Engineer: The target is a MarR family DNA-binding transcriptional regulator from Alphaproteobacteria, possibly just one domain of it.

Target sequence: MPKTSQAAGLHRASLDKLHDLDAALELMYYGWRGMTLEADDYLAKQGLSRPHHRILYVVARRPDIAIGALIDVLGISKQALNRPLNLLLERKLLTSKRAPEQHRSKLLRLTEAGRRVEQKASDHERKVMRKAFDRVGVPGAAAWTAVMKAIADNN

Starting minibinder sequence: MTVDEYIEAIVAQQPKPKDQRKLKRLLKLFAADPDDKKTQQALADFSFEKNFEDLGFYLMFLRQMVS

A model of the two together, with the target as the first chain:
Amino acid sequence: MPKTSQAAGLHRASLDKLHDLDAALELMYYGWRGMTLEADDYLAKQGLSRPHHRILYVVARRPDIAIGALIDVLGISKQALNRPLNLLLERKLLTSKRAPEQHRSKLLRLTEAGRRVEQKASDHERKVMRKAFDRVGVPGAAAWTAVMKAIADNN
Amino acid sequence: MTVDEYIEAIVAQQPKPKDQRKLKRLLKLFAADPDDKKTQQALADFSFEKNFEDLGFYLMFLRQMVS
């Protein structure tokens, strides 16, 4: 586990005498932190943060996505999107264009520079996941996948 | 640890007093009614705007505390 003792202390102090599955909940949190740590460091060196990567991630996989659809995917309001989106446009990591048939619709696409930033951030995360899967082997990775699918299907 | 103590520990992670006050208000609303969609949306926006994705995990634990 990382040396983020503040976060670990916060969780332990908050979970005293709650439930026997609390260890599993903590592992989801620390697993997520372990997966994202190096990507977040890379993004910070680029003057960016995880919200910027979330935008780049979605646009990379849905070129020409409309802003309304992006908002829906991210689960935030348009107001919350404005500042991080504008930074990505100013840095020329994204472009926007008007749809030919929908004058008020803006469609988003990554630039080559934006694509590189997204790929490097995602590569840091994939590297952590690959190393973890290699360590536990195929049966361990399959078990993890089944658990994560079961959790996701409850939605 | 009490619900109020947990809320204060989460809030303390925000560096600006204005953000601390807003987050505290939202967390108290969440604790009183975790299923309220307006509160959920405001917390999602806060998490995104302030780059505070740990908040999602804290909300899962807070929900358990008040259930």

Analyst: All structures and outcomes here are computed predictions, with no experimental confirmation.

Engineer: The first mutant is E53->L. In the binder's fourth helix, E53 forms salt bridges with target R50 and R54 and rests against W32. Is the mutant predicted to bind worse than the parent sequence?

Analyst: Yes, far worse, with no reliable bound pose. Leucine could still offer a nonpolar surface to the tryptophan, but it cannot pair with arginines, so the lost negative charge is the likely cause.

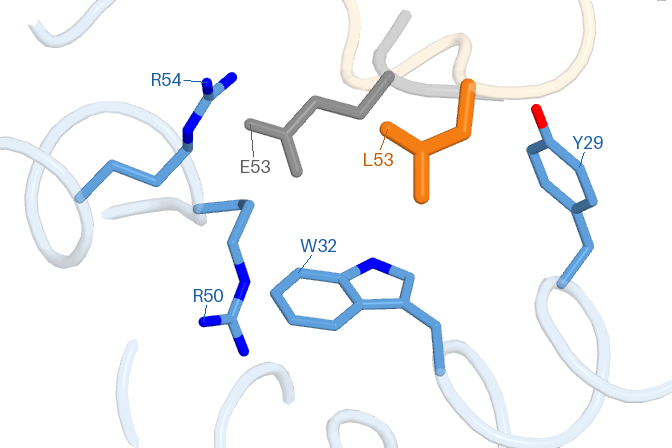
E53->L near target Y29, W32, R50 and R54, with the old side chain in gray, the new one in orange and target residues in blue. Each close-up shows one of several predicted models, with close polar atoms joined by dashes; the text counts only contacts that most of the models share.

Engineer: Next is M1->Y/A44->Q/Y58->I. The binder's terminal M1 lies against target S14, A44 in the third helix grazes G75 and I76, and Y58 in the fourth brushes H11 and Y29. How would this change engagement?

Analyst: Predicted engagement weakens sharply, and the binder finds no convincing placement. Glutamine might crowd the target loop beside it, but these light contacts don't reveal which substitution is responsible.

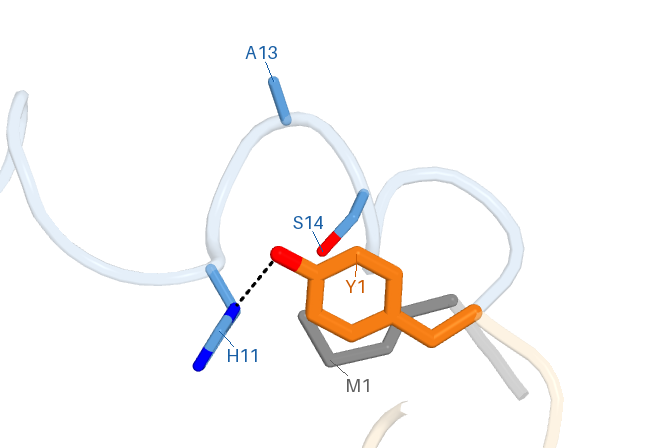
M1->Y near target H11, A13 and S14.

Engineer: In the binder's fourth helix, F61 sits against target H11, L15 and L25. Does F61->W raise, lower or preserve binding?

Analyst: It raises predicted binding, and this mutant becomes the parent sequence. The tryptophan keeps H11 and reaches target Y29, though L15 and L25 drop out of its contacts in this model. Its broader ring system probably spans the gap between the target's histidine and tyrosine better.

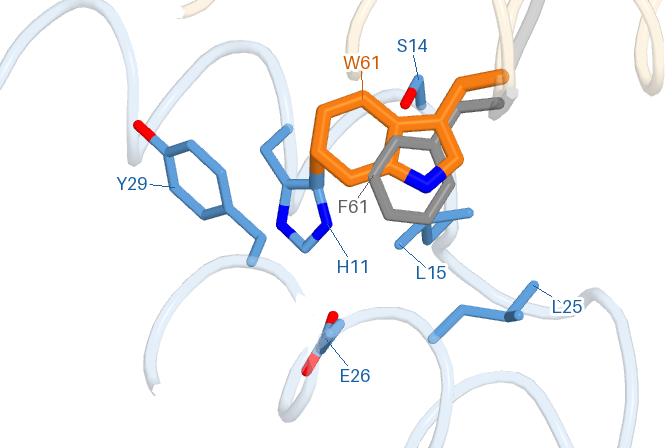
F61->W among target H11, L15, L25 and Y29.

Engineer: In that parent, binder D45 hydrogen-bonds to target S77, including its backbone, and touches A80. Binder D54 hydrogen-bonds to Y29 and pairs with R33, while Y58 contacts A7. Does binding get better or worse with D45->N/D54->L/Y58->M?

Analyst: Much worse, the prediction says, with no dependable complex. Asparagine trades a charged oxygen for a hydrogen-bond donor, and leucine can make neither of D54's polar interactions. Either could matter, and the methionine can't be cleared.

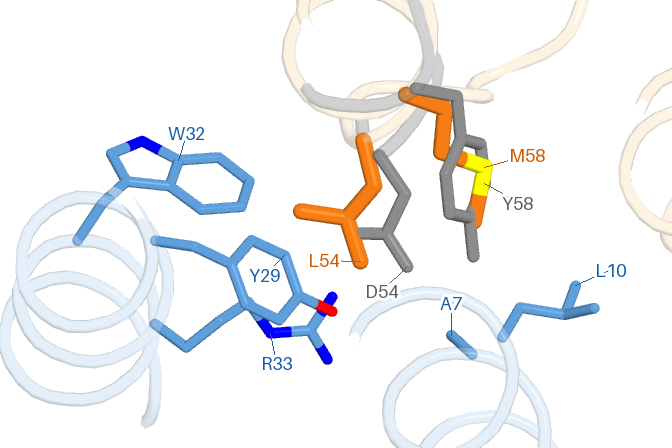
D54->L and Y58->M laid onto the parent's pose, near target A7, Y29, W32 and R33.

Engineer: E49, in the binder's third helix, touches only target A80. Should I worry about E49->A?

Analyst: Yes, binding is predicted to worsen greatly, and the pose becomes uncertain. That modest contact doesn't explain so large a loss. The glutamate may contribute through its charge or by supporting the binder's own structure.

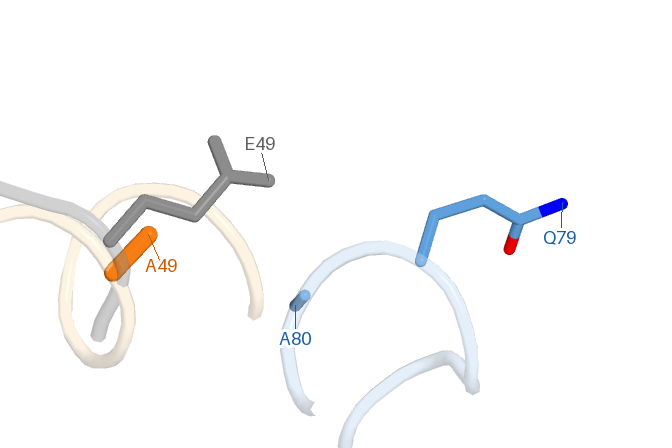
E49->A near target Q79 and A80.

Engineer: K16 lies in a binder loop and has no lasting contact with the target. Is K16->E worse than the parent sequence?

Analyst: No, they're comparable in the prediction, so the parent keeps its lysine. The glutamate also stays clear of the target, which is probably why the charge reversal is tolerated. Elsewhere, binder F57 picks up target M28 with no evident benefit.

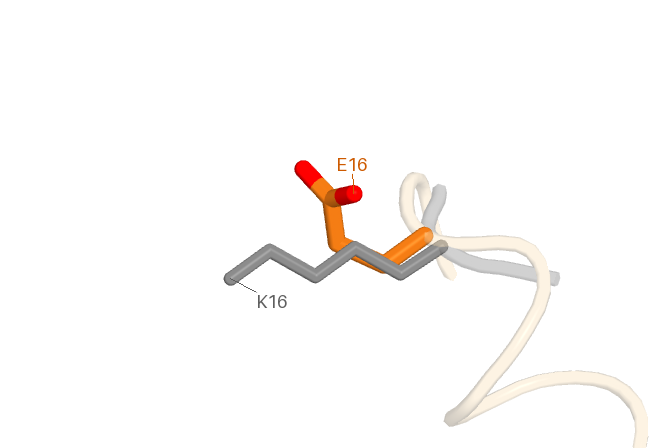
K16->E, with no target residue close enough to be drawn.

Engineer: F48, in the binder's third helix, nestles among target P51, R54, I55, L74, I76 and P84. What would F48->M do to engagement?

Analyst: It weakens modelled engagement drastically, leaving no trustworthy pose. This pocket is mostly nonpolar, and so is methionine, but a slim, flexible chain probably cannot fill it the way a flat, rigid ring does.

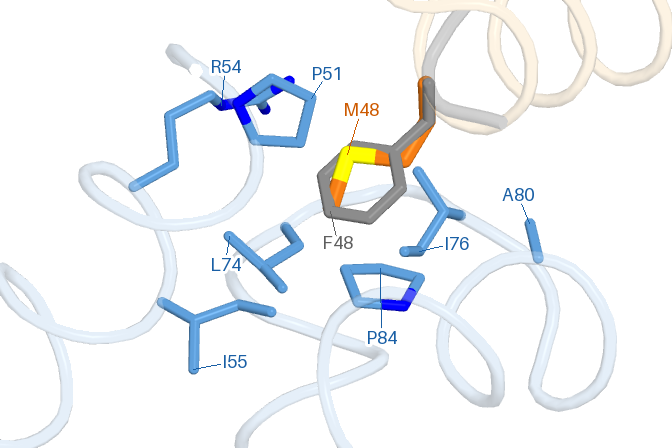
F48->M among target P51, R54, I55, L74, I76 and P84.

Engineer: Binder Y6, in the first helix, lies on target L10 and S14. Binder Q41 hydrogen-bonds to the backbone of G75 and touches I76, and the binder's loop residue N51 meets target P51. Does Y6->G/Q41->D/N51->K raise, lower or preserve binding?

Analyst: It lowers predicted binding steeply, and no clear docking emerges. Glycine removes the ring and tends to loosen helices, while aspartate is shorter than glutamine and cannot donate a hydrogen bond. Lysine adds charge near an arginine-bearing surface. Any of these could contribute.

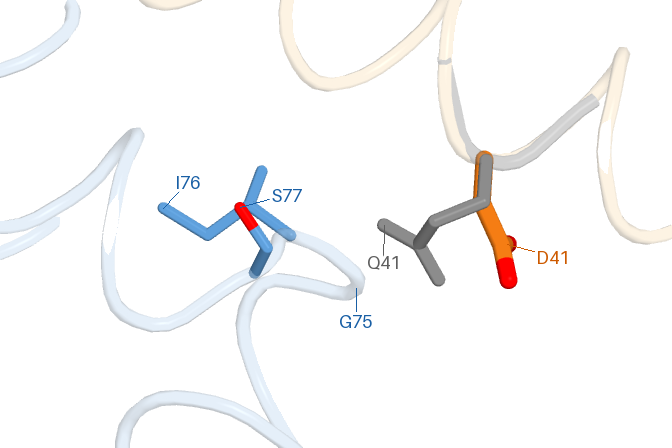
Q41->D laid onto the parent's pose, near target G75, I76 and S77.

Engineer: Back to binder F48, in its pocket between the target's prolines and aliphatic residues. Is binding better or worse with F48->L?

Analyst: Far worse, by the prediction, again without a settled pose. Leucine is strongly hydrophobic but smaller than phenylalanine. Together with the methionine result, this suggests the pocket needs the ring's size and shape as well as its nonpolar character.

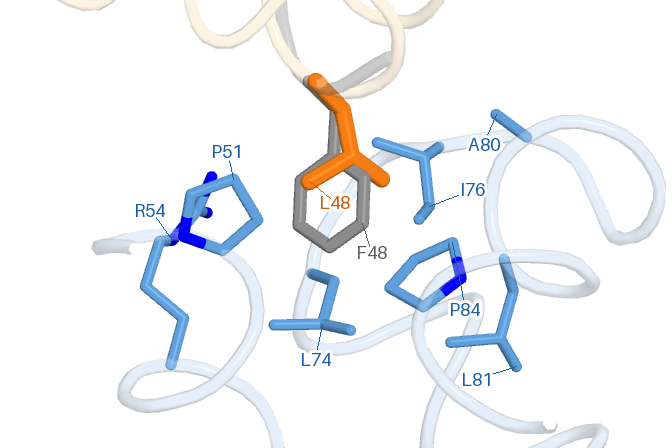
F48->L laid onto the parent's pose, among target P51, R54, L74, I76 and P84.

Engineer: Then there is F48->I/E49->Q/F57->Y. Binder F48 fills that pocket, E49 touches target A80, and F57 in the fourth helix leans on Y29 and W32. Should I be concerned?

Analyst: Yes, predicted binding falls a long way, and the complex is poorly defined. Losing the ring at 48 could be enough, given the single substitutions there. That leaves the effects of neutralizing E49 and adding a hydroxyl to F57 unresolved.

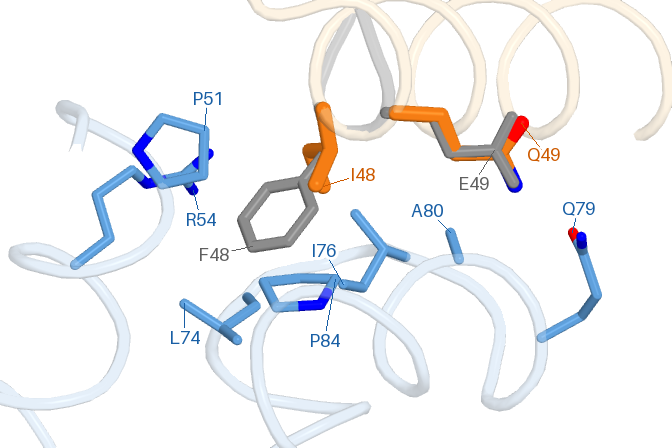
F48->I and E49->Q laid onto the parent's pose, near target P51, L74, I76, A80 and P84.

Engineer: Is F48->L/E53->M/W61->Y worse than the parent sequence? Besides the pocket residue, it replaces binder E53, which meets target R50 and W32, and W61, which meets H11 and Y29.

Analyst: Yes, it's predicted to be much worse, with no credible binding arrangement. F48->L was already damaging alone, and methionine at 53 gives up the salt bridge. We learn little about tyrosine at 61 against that background.

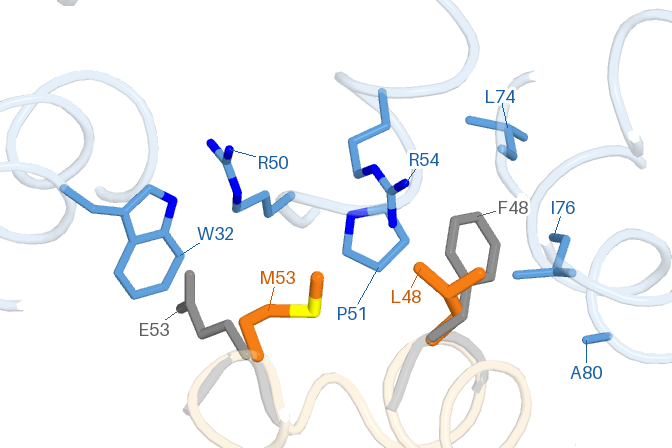
F48->L and E53->M laid onto the parent's pose, near target W32, R50, P51, R54 and L74.

Engineer: Binder Q14, in a loop, and P17, in the second helix, make no regular target contact. Binder D54 holds target Y29 and R33 through polar interactions. How would Q14->M/P17->E/D54->E change engagement?

Analyst: It strengthens predicted engagement greatly, and all three substitutions enter the parent sequence. Binder M14 and E17 stay off the target, while E54 gives up the old partners and lies against target W32. Binder E53 gains a hydrogen bond to W32, F57 reaches M28, and M60 reaches L25. Meanwhile binder Q41 loses I76, and F48 loses target R54.

The longer acid may let the fourth helix settle more closely, or replacing the proline may steady the second helix. No mutant separates these possibilities.

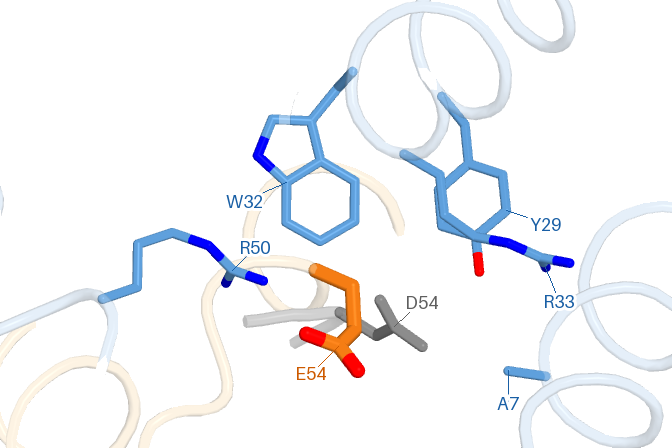
D54->E near target Y29, W32, R33 and R50.

Engineer: In the updated parent, binder M1 touches target S14, Y6 covers L10 and S14, and A44 just skims G75 and I76. Does M1->N/Y6->K/A44->L raise, lower or preserve binding?

Analyst: It lowers it markedly in the model, which cannot place the binder with assurance. The first two substitutions put more polar groups on a packing surface, and leucine may be too bulky at 44. The earlier mutants that altered these positions were also combinations, so the cause remains open.

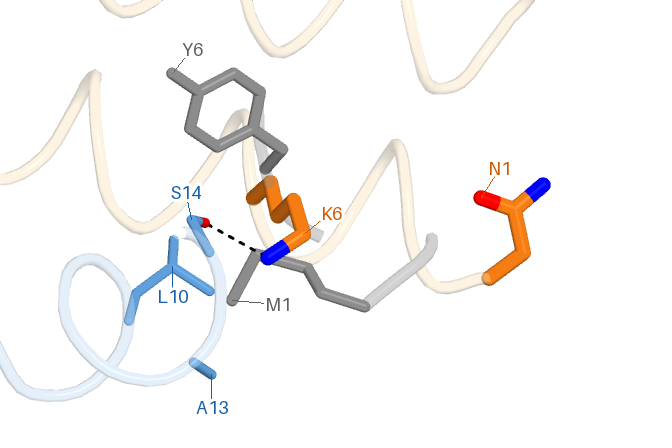
Y6->K and M1->N near target L10, A13 and S14.

Engineer: Binder D45, in the third helix, still hydrogen-bonds to target S77 and sits against A80. Does binding get better or worse with D45->H alone?

Analyst: Much worse is the expectation, and the bound geometry is unresolved. A compact carboxylate is well suited to accepting hydrogen bonds from a serine hydroxyl and a backbone amide. Histidine is larger and lacks the negative charge, so it probably cannot reproduce that fit.

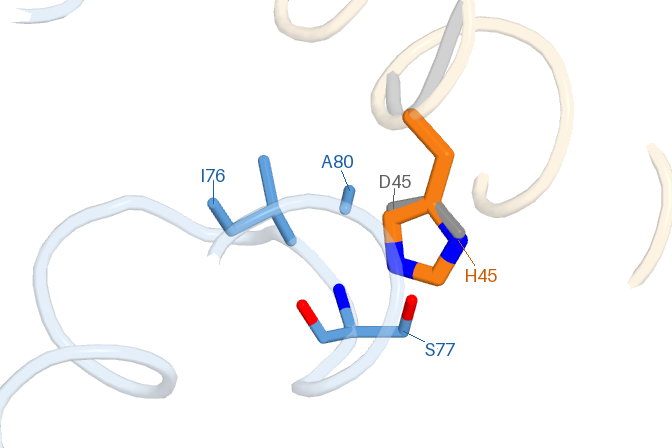
D45->H laid onto the parent's pose, near target I76, S77 and A80.

Engineer: Could D45->V/E54->I/F57->Q wreck binding? Binder D45 grips target S77, E54 lies on W32, and F57 contacts M28, Y29 and W32.

Analyst: Yes, the predicted loss is large, and no firm pose remains. Valine's side chain cannot hydrogen-bond, isoleucine removes an acid near the target's arginines, and glutamine takes a ring away from an aromatic patch. Each is a plausible cost, but their shares are unknown.

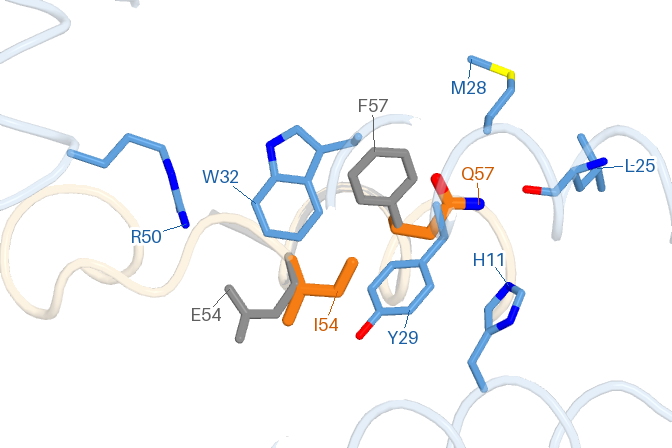
F57->Q and E54->I laid onto the parent's pose, near target M28, Y29, W32 and R50.

Engineer: Binder E53 now hydrogen-bonds to target W32 as well as pairing with R50 and R54. Is E53->A worse than the parent sequence?

Analyst: Yes, far worse in the prediction, with the binder's position in doubt. Small alanine fares badly just as leucine did, which points to the missing carboxylate more than to a clash.

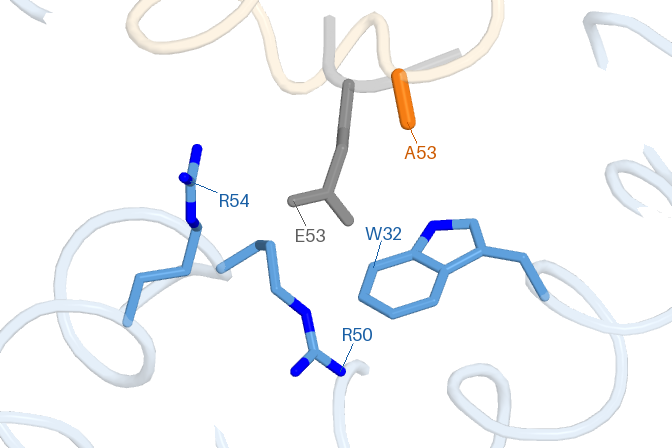
E53->A near target W32, R50 and R54.

Engineer: Q64, late in the binder's fourth helix, only grazes target D22 and L25. How would Q64->R change engagement?

Analyst: Predicted engagement is about the same, so the parent retains glutamine. The arginine forms a salt bridge with D22 and rests on L25. Binder A9 shifts from target L10 to A7, and W61 trades H11 for L10. A salt bridge at the interface's edge may barely repay the cost of displacing water.

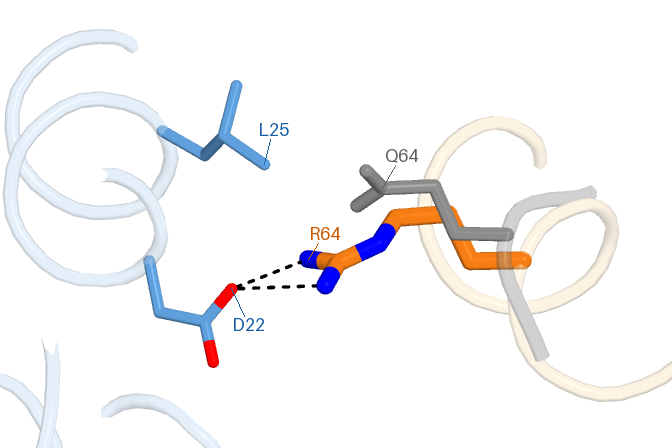
Q64->R near target D22 and L25.

Engineer: Which design is best overall?

Analyst: The one carrying Q14->M/P17->E/D54->E/F61->W. It is predicted to bind far better than the start, with a confidently modelled interface.

Final sequence: MTVDEYIEAIVAQMPKEKDQRKLKRLLKLFAADPDDKKTQQALADFSFEKNFEELGFYLMWLRQMVS

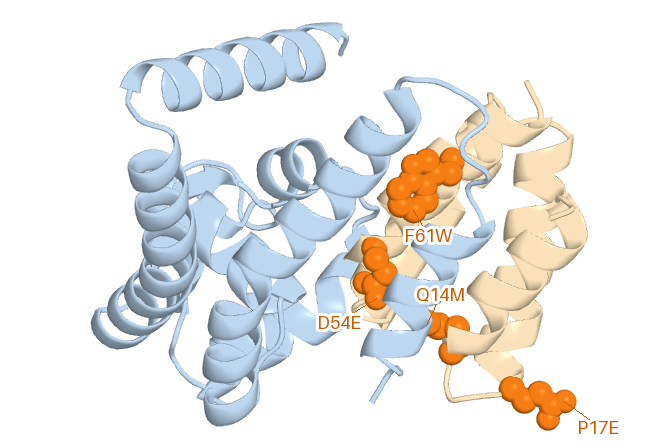
The final complex, with the target pale blue, the binder pale orange and side chains that differ from the start as orange spheres.

Engineer: What does this target want from a binder?

Analyst: On the binder's third helix, the predictions favor phenylalanine at 48 for the pocket of target P51, I55, L74, I76 and P84. They also favor aspartate at 45 for target S77 and, for less clear reasons, glutamate at 49.

On the fourth helix, they favor glutamate at 53 for target R50, R54 and W32, and tryptophan at 61, which in the final model spans target H11, L15, L25, E26 and Y29. Binder F57, E54, Y6 and Q41, along with the noncontacting M14 and E17, are worth keeping, though the evidence for them comes only from combinations.

The predictions argue against aliphatic replacements for the ring at 48 and against removing the acids at 45, 49 or 53. Charge changes at 16 and 64 appear tolerated but bring no predicted gain.